# Mutating an antibody Fv against OsmC

The target is osmotically inducible protein OsmC from the Bacteroidota/Chlorobiota group, possibly a single domain of it. The binder is an antibody Fv with a heavy and a light chain.

Target sequence: MGNGEAFSPTDLFATSLGICGITTIAIKMKDMDINFDNTAVRVEKHMTTDLPRKVAKVIVEYTFAQRINELYRDTIRKIAESCPVALSISPEVEKVYIYNFPDQLPLRFDFEIISPLSASTFI

Starting binder: VH: QVQLVQSGAEVKKPGSSVKVSCKASGGTSDPYQISWVRQAPGQGLEWMGGINHGVDKANYAQKFQGRVTITADESTSTAYMELSSLRSEDTAVYYCARQSLIFGPDGTLRPGGSVIWGQGTTVTVSS VL: QSALTQPASVSASPGQSITISCTGTSSDIGGYDRVSWYQQHPGKAPKLLIFDVNKRPSGVSHRFSGSKSGNTASLTISGLQAEDEADYYCASYLGRGRWVFGTGTKVTVL

Predicted structure:
């Protein structure tokens, strides 16, 4: 997406981790009147540099569209990091989560995937 | 040990508005909801509305939609309930209640078994 | 949302058991397993006795128990004591931070 590059199966793997986390947050916190729509999700996929070739690390960055009180932030992190995809992938894949909780309503961001082994990878 | 302290009693004329405050003493690390519940003399408890801590949107009972505004100021740990267009039927004791939130059996975050009530604020509406 | 229906009053002698009903619809009691019961003595704020149909908060006597069948929840007070003379209210969680209370039941200990 973006540069006209093909979307690879390992891009889908990394994307699934990012989407699973925010989807699980929205489901488990549906009674809280916190709107998780428009949460920006940025995923960065890192492949191994030696054989065998596989996903070595996925970085998932969430930027929330609304201010979220500190009381809910630990719960949000725990939900995302224990989502079904996170629990299902090999423990050899390093998962790194970054959470940006704004002090005021941020500008809207589009979804993005970045792979360090290529100039850019977009959905 | 959290306590909820409400503002003092008020006497109001029909057509006016009242704003009741509810201040928490002490902090908490747990999520919670503030509810406003009223009780007319000799009558039952009536839920008016509530607001989850850290969420700007309040929820209201249909009966009060359009007349009640519930807000919270996190910097002062104070919640507010404002009721407009007062009538004699609005004469009541107004309570705030703080309820902890927990994960329910379905994995959703929901009200739990820890509830703390304010002392109540008597509002009298008379001509 | 209409109030949940409770009997106006119930009375019994010390040591007896009583049951207070709380009837709603499929939109409240019947649709959720989130019913609470409150005790209120005259001039005082309510006290939570039961949450989630049948759970007791810490410090609430085991003489209080709750149950639900269909659109009706029940509070049972066993071993009735003079201090149990109070008003009792059910409340149903409707989701998204919303509640509805019952009409209330006055318990008299004879």
């Amino acid at each position: 997406m973006g540069n006209g590059e093909a979307f690879s199966p390992t891009d889908l793997f990394a994307t699934s981790l990012g989407i699973c986390g925010i989807t699980t947050i929205a489901i488990k916190m549906k009674d809280m009147d916190i709107n998780f729509d428009n949460t920006a999700v940025r995923v960065e996929k890192h492949m191994t540099t030696d054989l065998p070739r596989k996903v070595a690390k996925v970085i998932v960055e969430y930027t929330f569209a609304q201010r979220i009180n500190e009381l809910y932030r630990d719960t949000i992190r725990k939900i995302a990091e224990s989502c079904p995809v996170a629990l299902s992938i090999s423990p050899e894949v390093e998962k790194v989560y970054i959470y940006n909780f704004p002090d005021q309503l941020p500008l809207r961001f589009d979804f993005e995937i970045i792979s360090p082994l290529s100039a850019s990878t977009f959905i | 040990q959290v306590q909820l302290v409400q503002s003092g009693a008020e006497v109001k004329k029909p057509g006016s508005s009242v704003k009741v405050s509810c201040k928490a003493s002490g902090g908490t690390s747990d999520p919670y909801q503030i509810s406003w519940v009223r009780q007319a003399p000799g009558q039952g408890l009536e839920w008016m509305g509530g607001i989850n801590h850290g969420v700007d949107k309040a929820n209201y009972a249909q009966k009060f939609q359009g007349r009640v505004t519930i807000t919270a100021d996190e910097s002062t740990s104070t919640a507010y309930m404002e009721l407009s267009s007062l009538r004699s039927e609005d004469t009541a004791v107004y309570y705030c209640a703080r309820q902890s939130l927990i994960f329910g059996p379905d994995g959703t975050l929901r009200p739990g078994g820890s509830v703390i009530w304010g002392q109540g604020t008597t509002v009298t509406v008379s001509s | 949302q209409s109030a949940l229906t409770q009997p106006a009053s119930v009375s019994a002698s010390p040591g007896q058991s009583i049951t207070i009903s709380c009837t709603g619809t499929s939109s409240d009691i019947g649709g959720y397993d989130r019913v609470s019961w409150y005790q209120q003595h005259p001039g005082k704020a309510p006290k939570l006795l039961i949450f989630d149909v049948n759970k007791r908060p810490s410090g609430v006597s085991h003489r209080f128990s709750g149950s639900k069948s269909g659109n009706t929840a029940s509070l049972t007070i066993s071993g009735l004591q003079a201090e149990d003379e109070a008003d009792y209210y059910c409340a149903s969680y409707l989701g998204r931070g919303r509640w509805v209370f019952g009409t209330g039941t006055k318990v008299t200990v004879l």

The site spans two helical stretches of the target, Ile27 to Met32 and Leu71 to Ser82, and the loop residues Asp33, Ile34 and Asn69. Numbering is sequential along each chain. Binder residues are labelled heavy or light, and unlabelled residues belong to the target.

Nothing is measured in a laboratory: structures and mutational effects alike are computed. Each variant is built on, and compared with, the best design so far, called the incumbent.

## Heavy His53Trp and heavy Phe103Leu

The binder is altered by heavy His53Trp and heavy Phe103Leu, and its predicted grip on the target tightens. In CDR-H2, heavy Trp53 rests against Leu71 and hydrogen bonds through its backbone to Tyr72, as the histidine does. In CDR-H3, heavy Leu103 keeps the phenylalanine's contact with Ile79 but gives up Thr75. Nearby, heavy Lys57 gains a salt bridge to Asp33.

The larger indole ring may cover the nonpolar Leu71 better, although the two mutations cannot be credited separately. Both are carried forward.

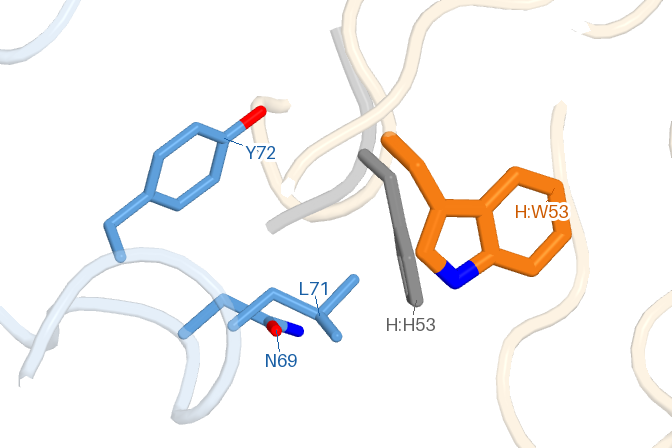
Heavy His53Trp beside target Asn69, Leu71 and Tyr72, with the old side chain in gray, the new one in orange and target residues in blue. Here and below, any dashes link polar atoms that lie close in one sampled model; only those that persist from model to model count as bonds in the text.

## Heavy Leu103Ala, light Arg34Lys and light Gly95Pro

Heavy Leu103Ala with light Arg34Lys and light Gly95Pro gives essentially no change in predicted binding. Heavy Ala103 no longer reaches Ile79, and light Lys34 loses the arginine's salt bridge to Asp31. Light position 95 only grazes Asp31 as either residue.

Meanwhile, the backbone hydrogen bond to Lys28 passes from heavy Leu109 to heavy Asp106, and heavy Thr108 settles against Lys28. Either the lost contacts matter little or this adjustment offsets them. The incumbent stays.

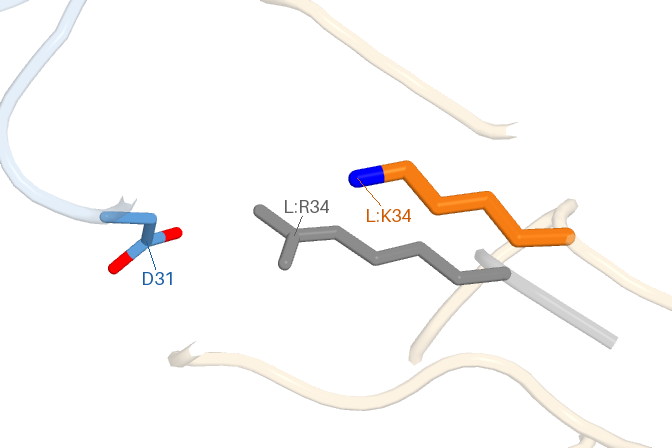
Light Arg34Lys with target Asp31.

## Heavy Gly54Asn and heavy Leu109Phe

The affinity of the variant with heavy Gly54Asn and heavy Leu109Phe is estimated to be far below the incumbent's. No reliable bound arrangement emerges, so only the old contacts offer clues. Heavy Leu109 sits against Met32, Tyr72 and Thr75, with a backbone hydrogen bond to Lys28, while heavy Gly54 brushes Asn69.

A rigid phenyl ring may not fit the leucine's space, or the CDR-H2 loop may need the backbone freedom of glycine. Neither mutation is kept.

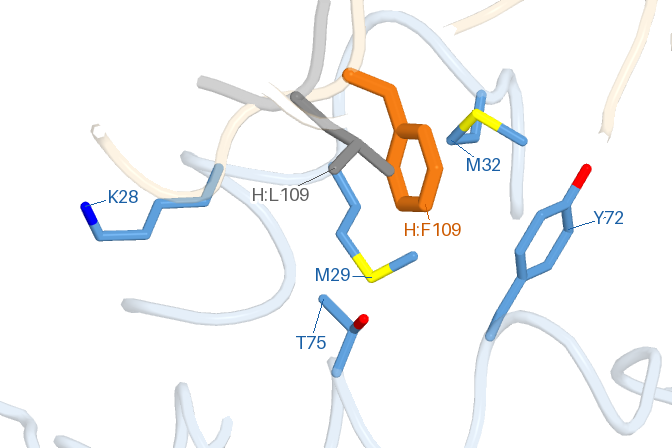
Heavy Leu109Phe among target Lys28, Met29, Met32, Tyr72 and Thr75.

## Heavy Asp30Glu and heavy Val55Ala

Carrying heavy Asp30Glu and heavy Val55Ala, the binder is about level with the incumbent in modelled binding. Heavy position 30, in CDR-H1, stays at the fringe of Leu71. Heavy Ala55 retains Asp33 but loses the valine's contacts with Ile34 and Tyr72, and the salt bridge from heavy Lys57 to Asp33 disappears.

Heavy Leu103 picks up Lys78, and the contacts with Lys28 again shift to heavy Asp106 and heavy Thr108. The valine's extra reach appears dispensable in this combination. The incumbent is retained.

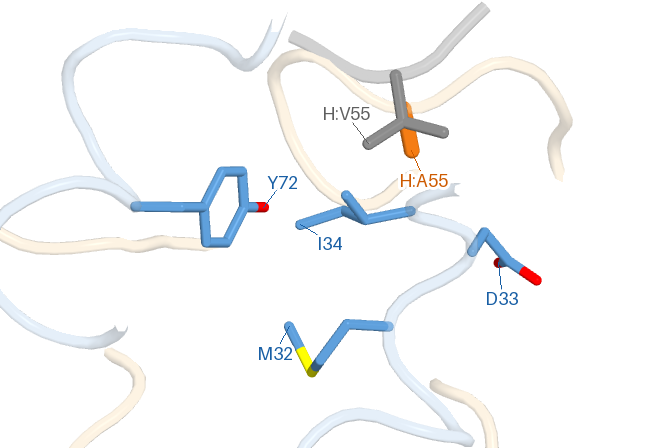
Heavy Val55Ala with target Met32, Asp33, Ile34 and Tyr72.

## Heavy Thr108Arg

The heavy Thr108Arg variant is evaluated, and the predicted effect is beneficial. Where the threonine only skims Lys28, the arginine lies against it and hydrogen bonds to the backbone of Ile27. Heavy Leu103 gains Lys78, and heavy Asp106 replaces heavy Leu109 as the backbone partner of Lys28.

Those last two changes also occur in a neutral variant, so the arginine's own contacts are the likelier explanation. Its long chain can lie along a lysine while its tip donates a hydrogen bond, apparently outweighing the repulsion between the two positive charges. This variant becomes the incumbent.

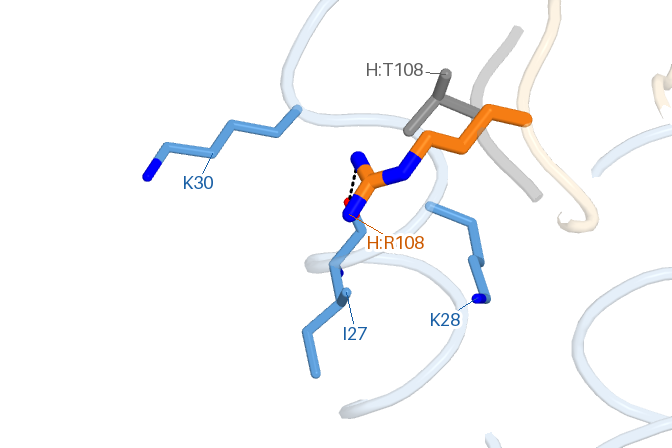
Heavy Thr108Arg with target Ile27, Lys28 and Lys30.

## Heavy Pro31Glu and heavy Leu103Ser

Heavy Pro31Glu and heavy Leu103Ser are introduced, and the predicted grip loosens sharply. The variant has no dependable docked structure. In the incumbent, heavy Pro31 leans on Tyr72, and heavy Leu103 covers Thr75, Lys78 and Ile79.

Both mutations put polar groups in place of nonpolar packing. The earlier tolerance of alanine at heavy position 103 casts some suspicion on the loss of proline, which may also brace CDR-H1, but the pair is not resolved. Both are discarded.

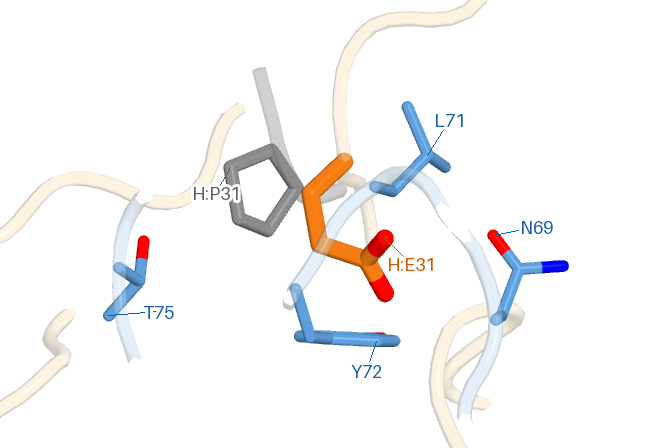
Heavy Pro31Glu, with the variant laid onto the earlier design's pose, near target Asn69, Leu71, Tyr72 and Thr75.

## Heavy Arg110Lys

Heavy Arg110Lys yields no appreciable change in computed binding. Neither side chain at this CDR-H3 position makes a lasting contact with the target, and the positive charge is conserved. Heavy Leu101 loses its packing on Met32 at no evident cost. The incumbent keeps its arginine.

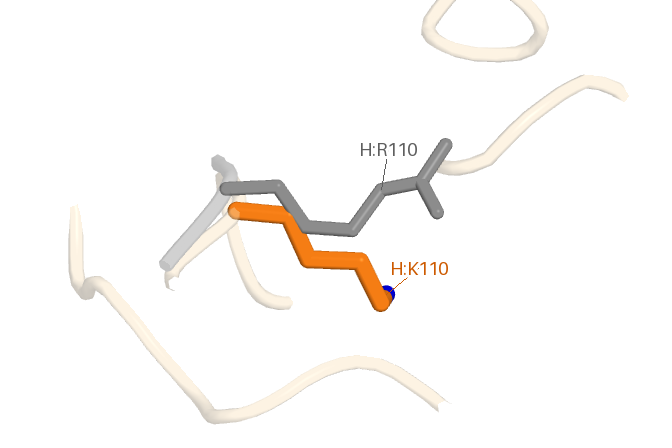
Heavy Arg110Lys, with no target residue close enough to be drawn.

## Heavy Ser114Thr

The heavy Ser114Thr variant's affinity is estimated to be close to the incumbent's. This CDR-H3 position has no consistent target contact before or after, so the added methyl group presumably has nothing on OsmC to engage. The mutation is not adopted.

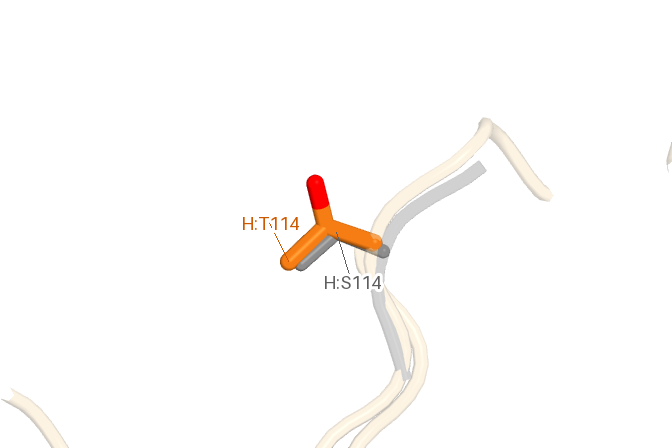
Heavy Ser114Thr, with no target residue near enough to be shown.

## Heavy Asp30Tyr, heavy Gly54Phe and heavy Lys57Tyr

With heavy Asp30Tyr, heavy Gly54Phe and heavy Lys57Tyr, the binder is severely impaired in predicted binding relative to the incumbent. Its position on the target becomes uncertain. Before mutation, heavy Asp30 grazes Leu71, heavy Gly54 lies just against Asn69 and Tyr72, and heavy Lys57 rests on Asp33.

Three aromatic rings may crowd this edge of the interface, and a positive charge beside Asp33 is removed. Replacing heavy Gly54 again accompanies a large loss, though again with other mutations. The incumbent stands.

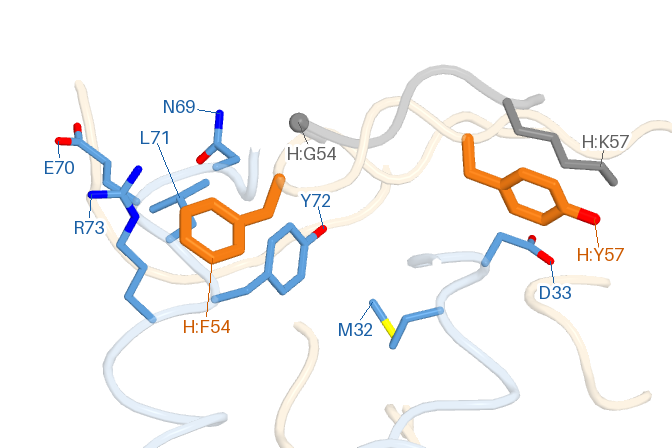
Heavy Gly54Phe and heavy Lys57Tyr, with the variant laid onto the earlier design's pose, near target Met32, Asp33, Asn69, Leu71 and Tyr72.

## Heavy Asp30Glu, heavy Gly107Met and light Gly95Pro

The variant combining heavy Asp30Glu, heavy Gly107Met and light Gly95Pro is assessed, and the computed verdict is favorable. Heavy Gly107 scarcely reaches Lys28 and Ile79, whereas the methionine packs against both and against Lys78. Heavy Glu30 and light Pro95 remain marginal to Leu71 and Asp31, respectively, and light Arg96 loses its packing on Asp31.

A flexible, nonpolar side chain suits a patch formed by isoleucine and the hydrocarbon stems of two lysines. The methionine is the probable contributor, since its companions each appear in neutral variants, but it is not tested alone. All three mutations enter the incumbent.

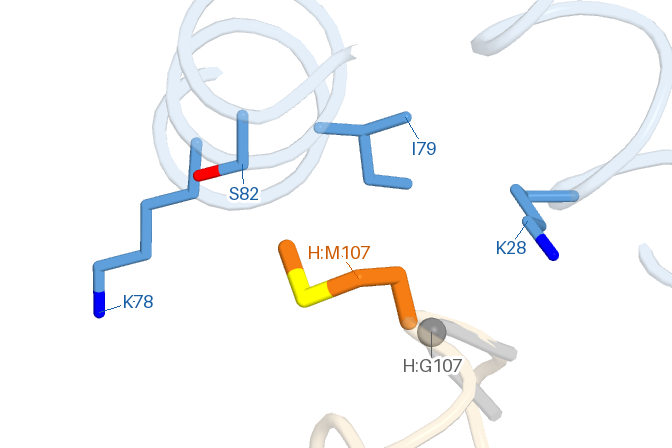
Heavy Gly107Met with target Lys28, Lys78, Ile79 and Ser82.

## Heavy Pro31Asn and heavy Asp106Leu

The binder is changed by heavy Pro31Asn and heavy Asp106Leu, and its modelled grip becomes much looser. No trustworthy complex is obtained. The original residues supply the proline's packing on Tyr72 and the aspartate's backbone hydrogen bond to Lys28.

Leucine could make the same backbone bond, but it lacks a negative charge to complement the lysine and may reshape the loop. Losing the proline is also a plausible cause, consistent with the heavy Pro31Glu variant. Neither mutation is retained.

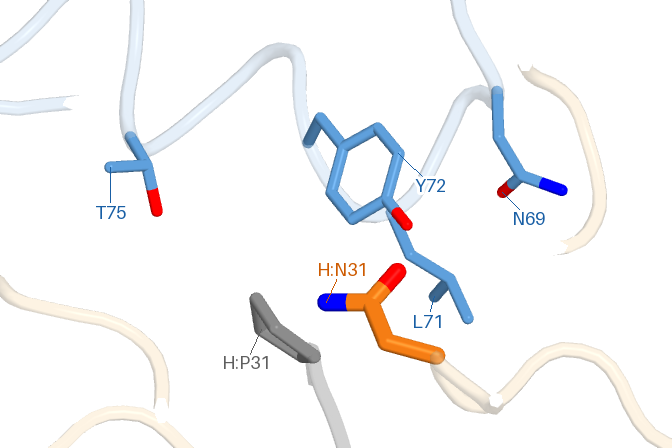
Heavy Pro31Asn near target Asn69, Leu71, Tyr72 and Thr75.

## Heavy Asp106Trp and heavy Met107Glu

Heavy Asp106Trp with heavy Met107Glu makes a much worse binder in the prediction. Both new residues only brush Lys28, so the aspartate's backbone bond and the methionine's packing are gone. Heavy Arg108 loses its bond to Ile27, and heavy Leu103 moves from Lys78 to Lys28.

New hydrogen bonds, from the heavy Gly104 backbone to Lys28 and from heavy Asn52 to the Asp31 backbone, do not make up the difference. CDR-H3 appears to shift off its patch, and the glutamate forms no salt bridge with either lysine. The incumbent remains.

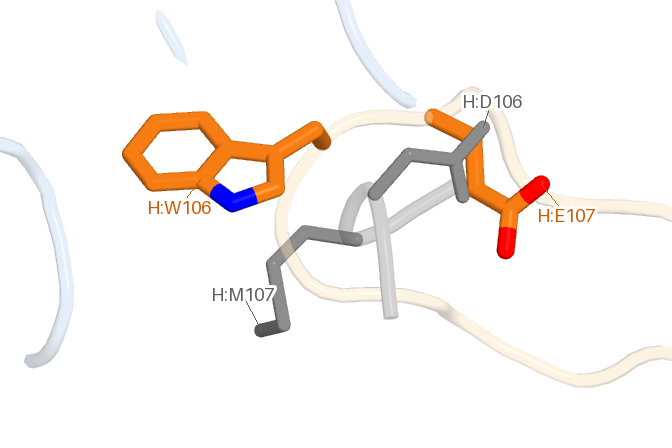
Heavy Met107Glu and heavy Asp106Trp, with the old binder laid onto the new pose and no target residue close enough to be drawn.

## Heavy Ser29Ala, heavy Trp53Lys and heavy Gly54Leu

For heavy Ser29Ala, heavy Trp53Lys and heavy Gly54Leu together, the estimated affinity is far lower than the incumbent's. Heavy position 29 stays peripheral to Leu71. Heavy Lys53 gives up the tryptophan's packing on Leu71, and its backbone bond switches from Tyr72 to Asn69. Heavy Leu54 presses on Ile34 and Tyr72, while heavy Val55 loses Asp33 and Tyr72, and heavy Glu74 loses its hydrogen bond to Asn69.

Contacts appear between heavy Thr28 and Leu71, heavy Tyr32 and Tyr72, and heavy Lys57 and Asp33. The pattern suggests a displaced CDR-H2, whose cost these additions do not cover. The variant is dropped.

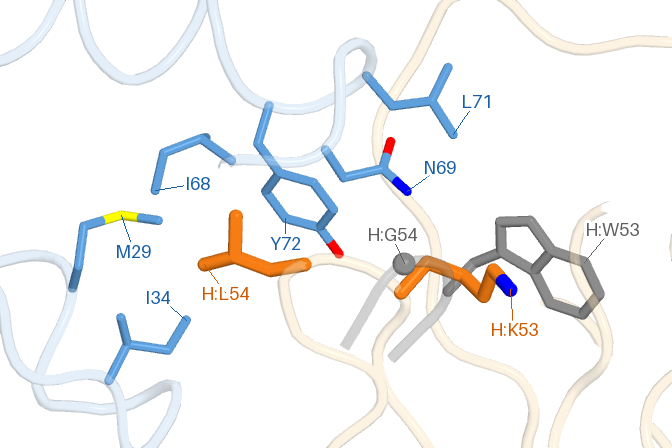
Heavy Gly54Leu and heavy Trp53Lys with target Ile34, Asn69, Leu71 and Tyr72.

## Heavy Ser29Leu, heavy Arg108Pro and light Arg96Lys

Bearing heavy Ser29Leu, heavy Arg108Pro and light Arg96Lys, the binder falls well behind the incumbent in predicted binding. Heavy Leu29 gains packing on Glu70 and Leu71. Heavy Pro108 touches Lys28 and Lys30 but cannot donate the arginine's hydrogen bond to Ile27. Light Lys96, in CDR-L3, loses the salt bridge to Asp33, which gains a hydrogen bond from heavy Asn59.

Lys28 also exchanges heavy Asp106 and heavy Met107 for heavy Leu103 and heavy Gly104. Proline may force this rearrangement of CDR-H3, although the lost salt bridge could matter too. None of the three is kept.

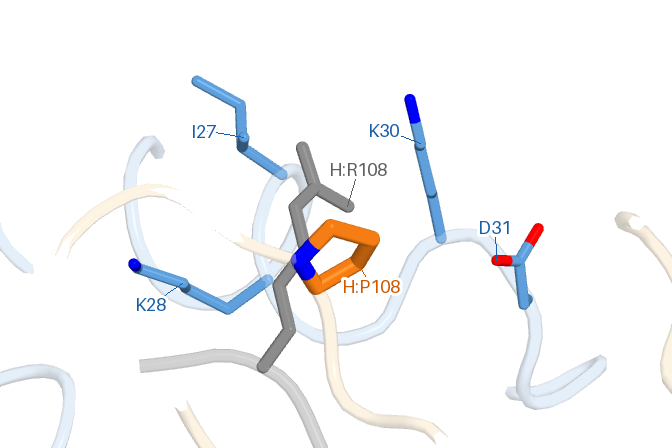
Heavy Arg108Pro with target Ile27, Lys28, Lys30 and Asp31.

## Heavy Leu109Glu

The heavy Leu109Glu variant is evaluated, and the predicted effect is strongly detrimental. The leucine contacts Met32, Tyr72 and Thr75, but the glutamate keeps only Met32. Heavy Val55 also loses Asp33, while light Arg96 regains Asp31.

As a single mutation, this ties the loss to heavy position 109. A carboxylate is probably costly to bury in this largely nonpolar space between the helices. Together with the phenylalanine variant, the result suggests that both shape and hydrophobicity count here. The leucine stays.

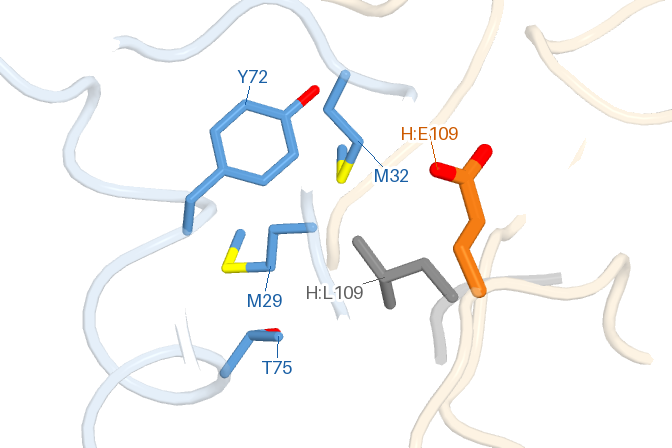
Heavy Leu109Glu among target Met29, Met32, Tyr72 and Thr75.

## Heavy Leu101Met and heavy Met107Asp

Heavy Leu101Met and heavy Met107Asp are introduced, and the expected grip weakens greatly. Heavy Met101 makes fuller contact with Met32 than the leucine does, but heavy Asp107 keeps only Lys28, releasing Lys78 and Ile79. The bonds from heavy Asp106 to Lys28 and heavy Arg108 to Ile27 vanish. Added polar contacts from heavy Asn52, Lys57 and Asn59 to Asp31 and Asp33 do not compensate.

As with glutamate, an acid at heavy position 107 seems a poor substitute for nonpolar packing, despite the neighboring lysines. The incumbent is unchanged.

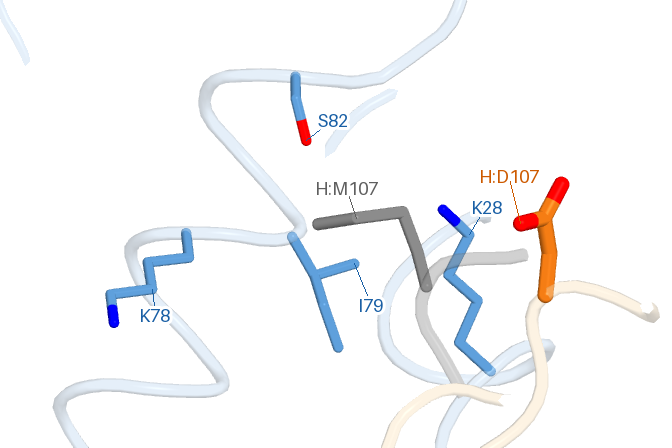
Heavy Met107Asp with target Lys28, Lys78, Ile79 and Ser82.

## The resulting design

The best design overall carries heavy Asp30Glu, His53Trp, Phe103Leu, Gly107Met and Thr108Arg, plus light Gly95Pro. It is predicted to bind far better than the starting Fv, and its interface is modelled with confidence.

Final binder: VH: QVQLVQSGAEVKKPGSSVKVSCKASGGTSEPYQISWVRQAPGQGLEWMGGINWGVDKANYAQKFQGRVTITADESTSTAYMELSSLRSEDTAVYYCARQSLILGPDMRLRPGGSVIWGQGTTVTVSS VL: QSALTQPASVSASPGQSITISCTGTSSDIGGYDRVSWYQQHPGKAPKLLIFDVNKRPSGVSHRFSGSKSGNTASLTISGLQAEDEADYYCASYLPRGRWVFGTGTKVTVL

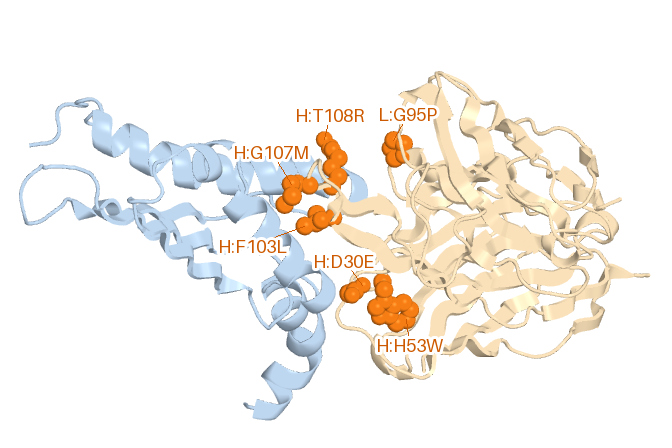
The whole final complex, with the target in pale blue, the binder in pale orange and side chains that differ from the start as orange spheres.

## What OsmC wants from a binder

The predictions favor a CDR-H3 that lays nonpolar side chains across both helices. Heavy position 109 suits leucine against Met32, Tyr72 and Thr75, and heavy position 107 suits a long, flexible residue such as methionine against Lys28, Lys78 and Ile79. Heavy position 108 favors arginine, which reaches the Ile27 backbone, with heavy Asp106 bonding to Lys28 alongside. Single mutations support positions 108 and 109, while the other preferences are inferred from combinations.

Around Leu71 and Tyr72, the favored arrangement has proline at heavy position 31, a large aromatic at heavy 53 and glycine at heavy 54. Light Arg96 supplies a positive partner for Asp33. Heavy Leu103 and heavy Val55 add packing but each tolerates alanine in one combination, and conservative changes at heavy 110 and 114 have little predicted effect.

The predictions disfavor acids at heavy 107 and 109, as well as variants that replace heavy Pro31, Gly54 or Asp106 or put proline at heavy 108. Extra contacts at the rim do not appear to repay disruption of the central packing.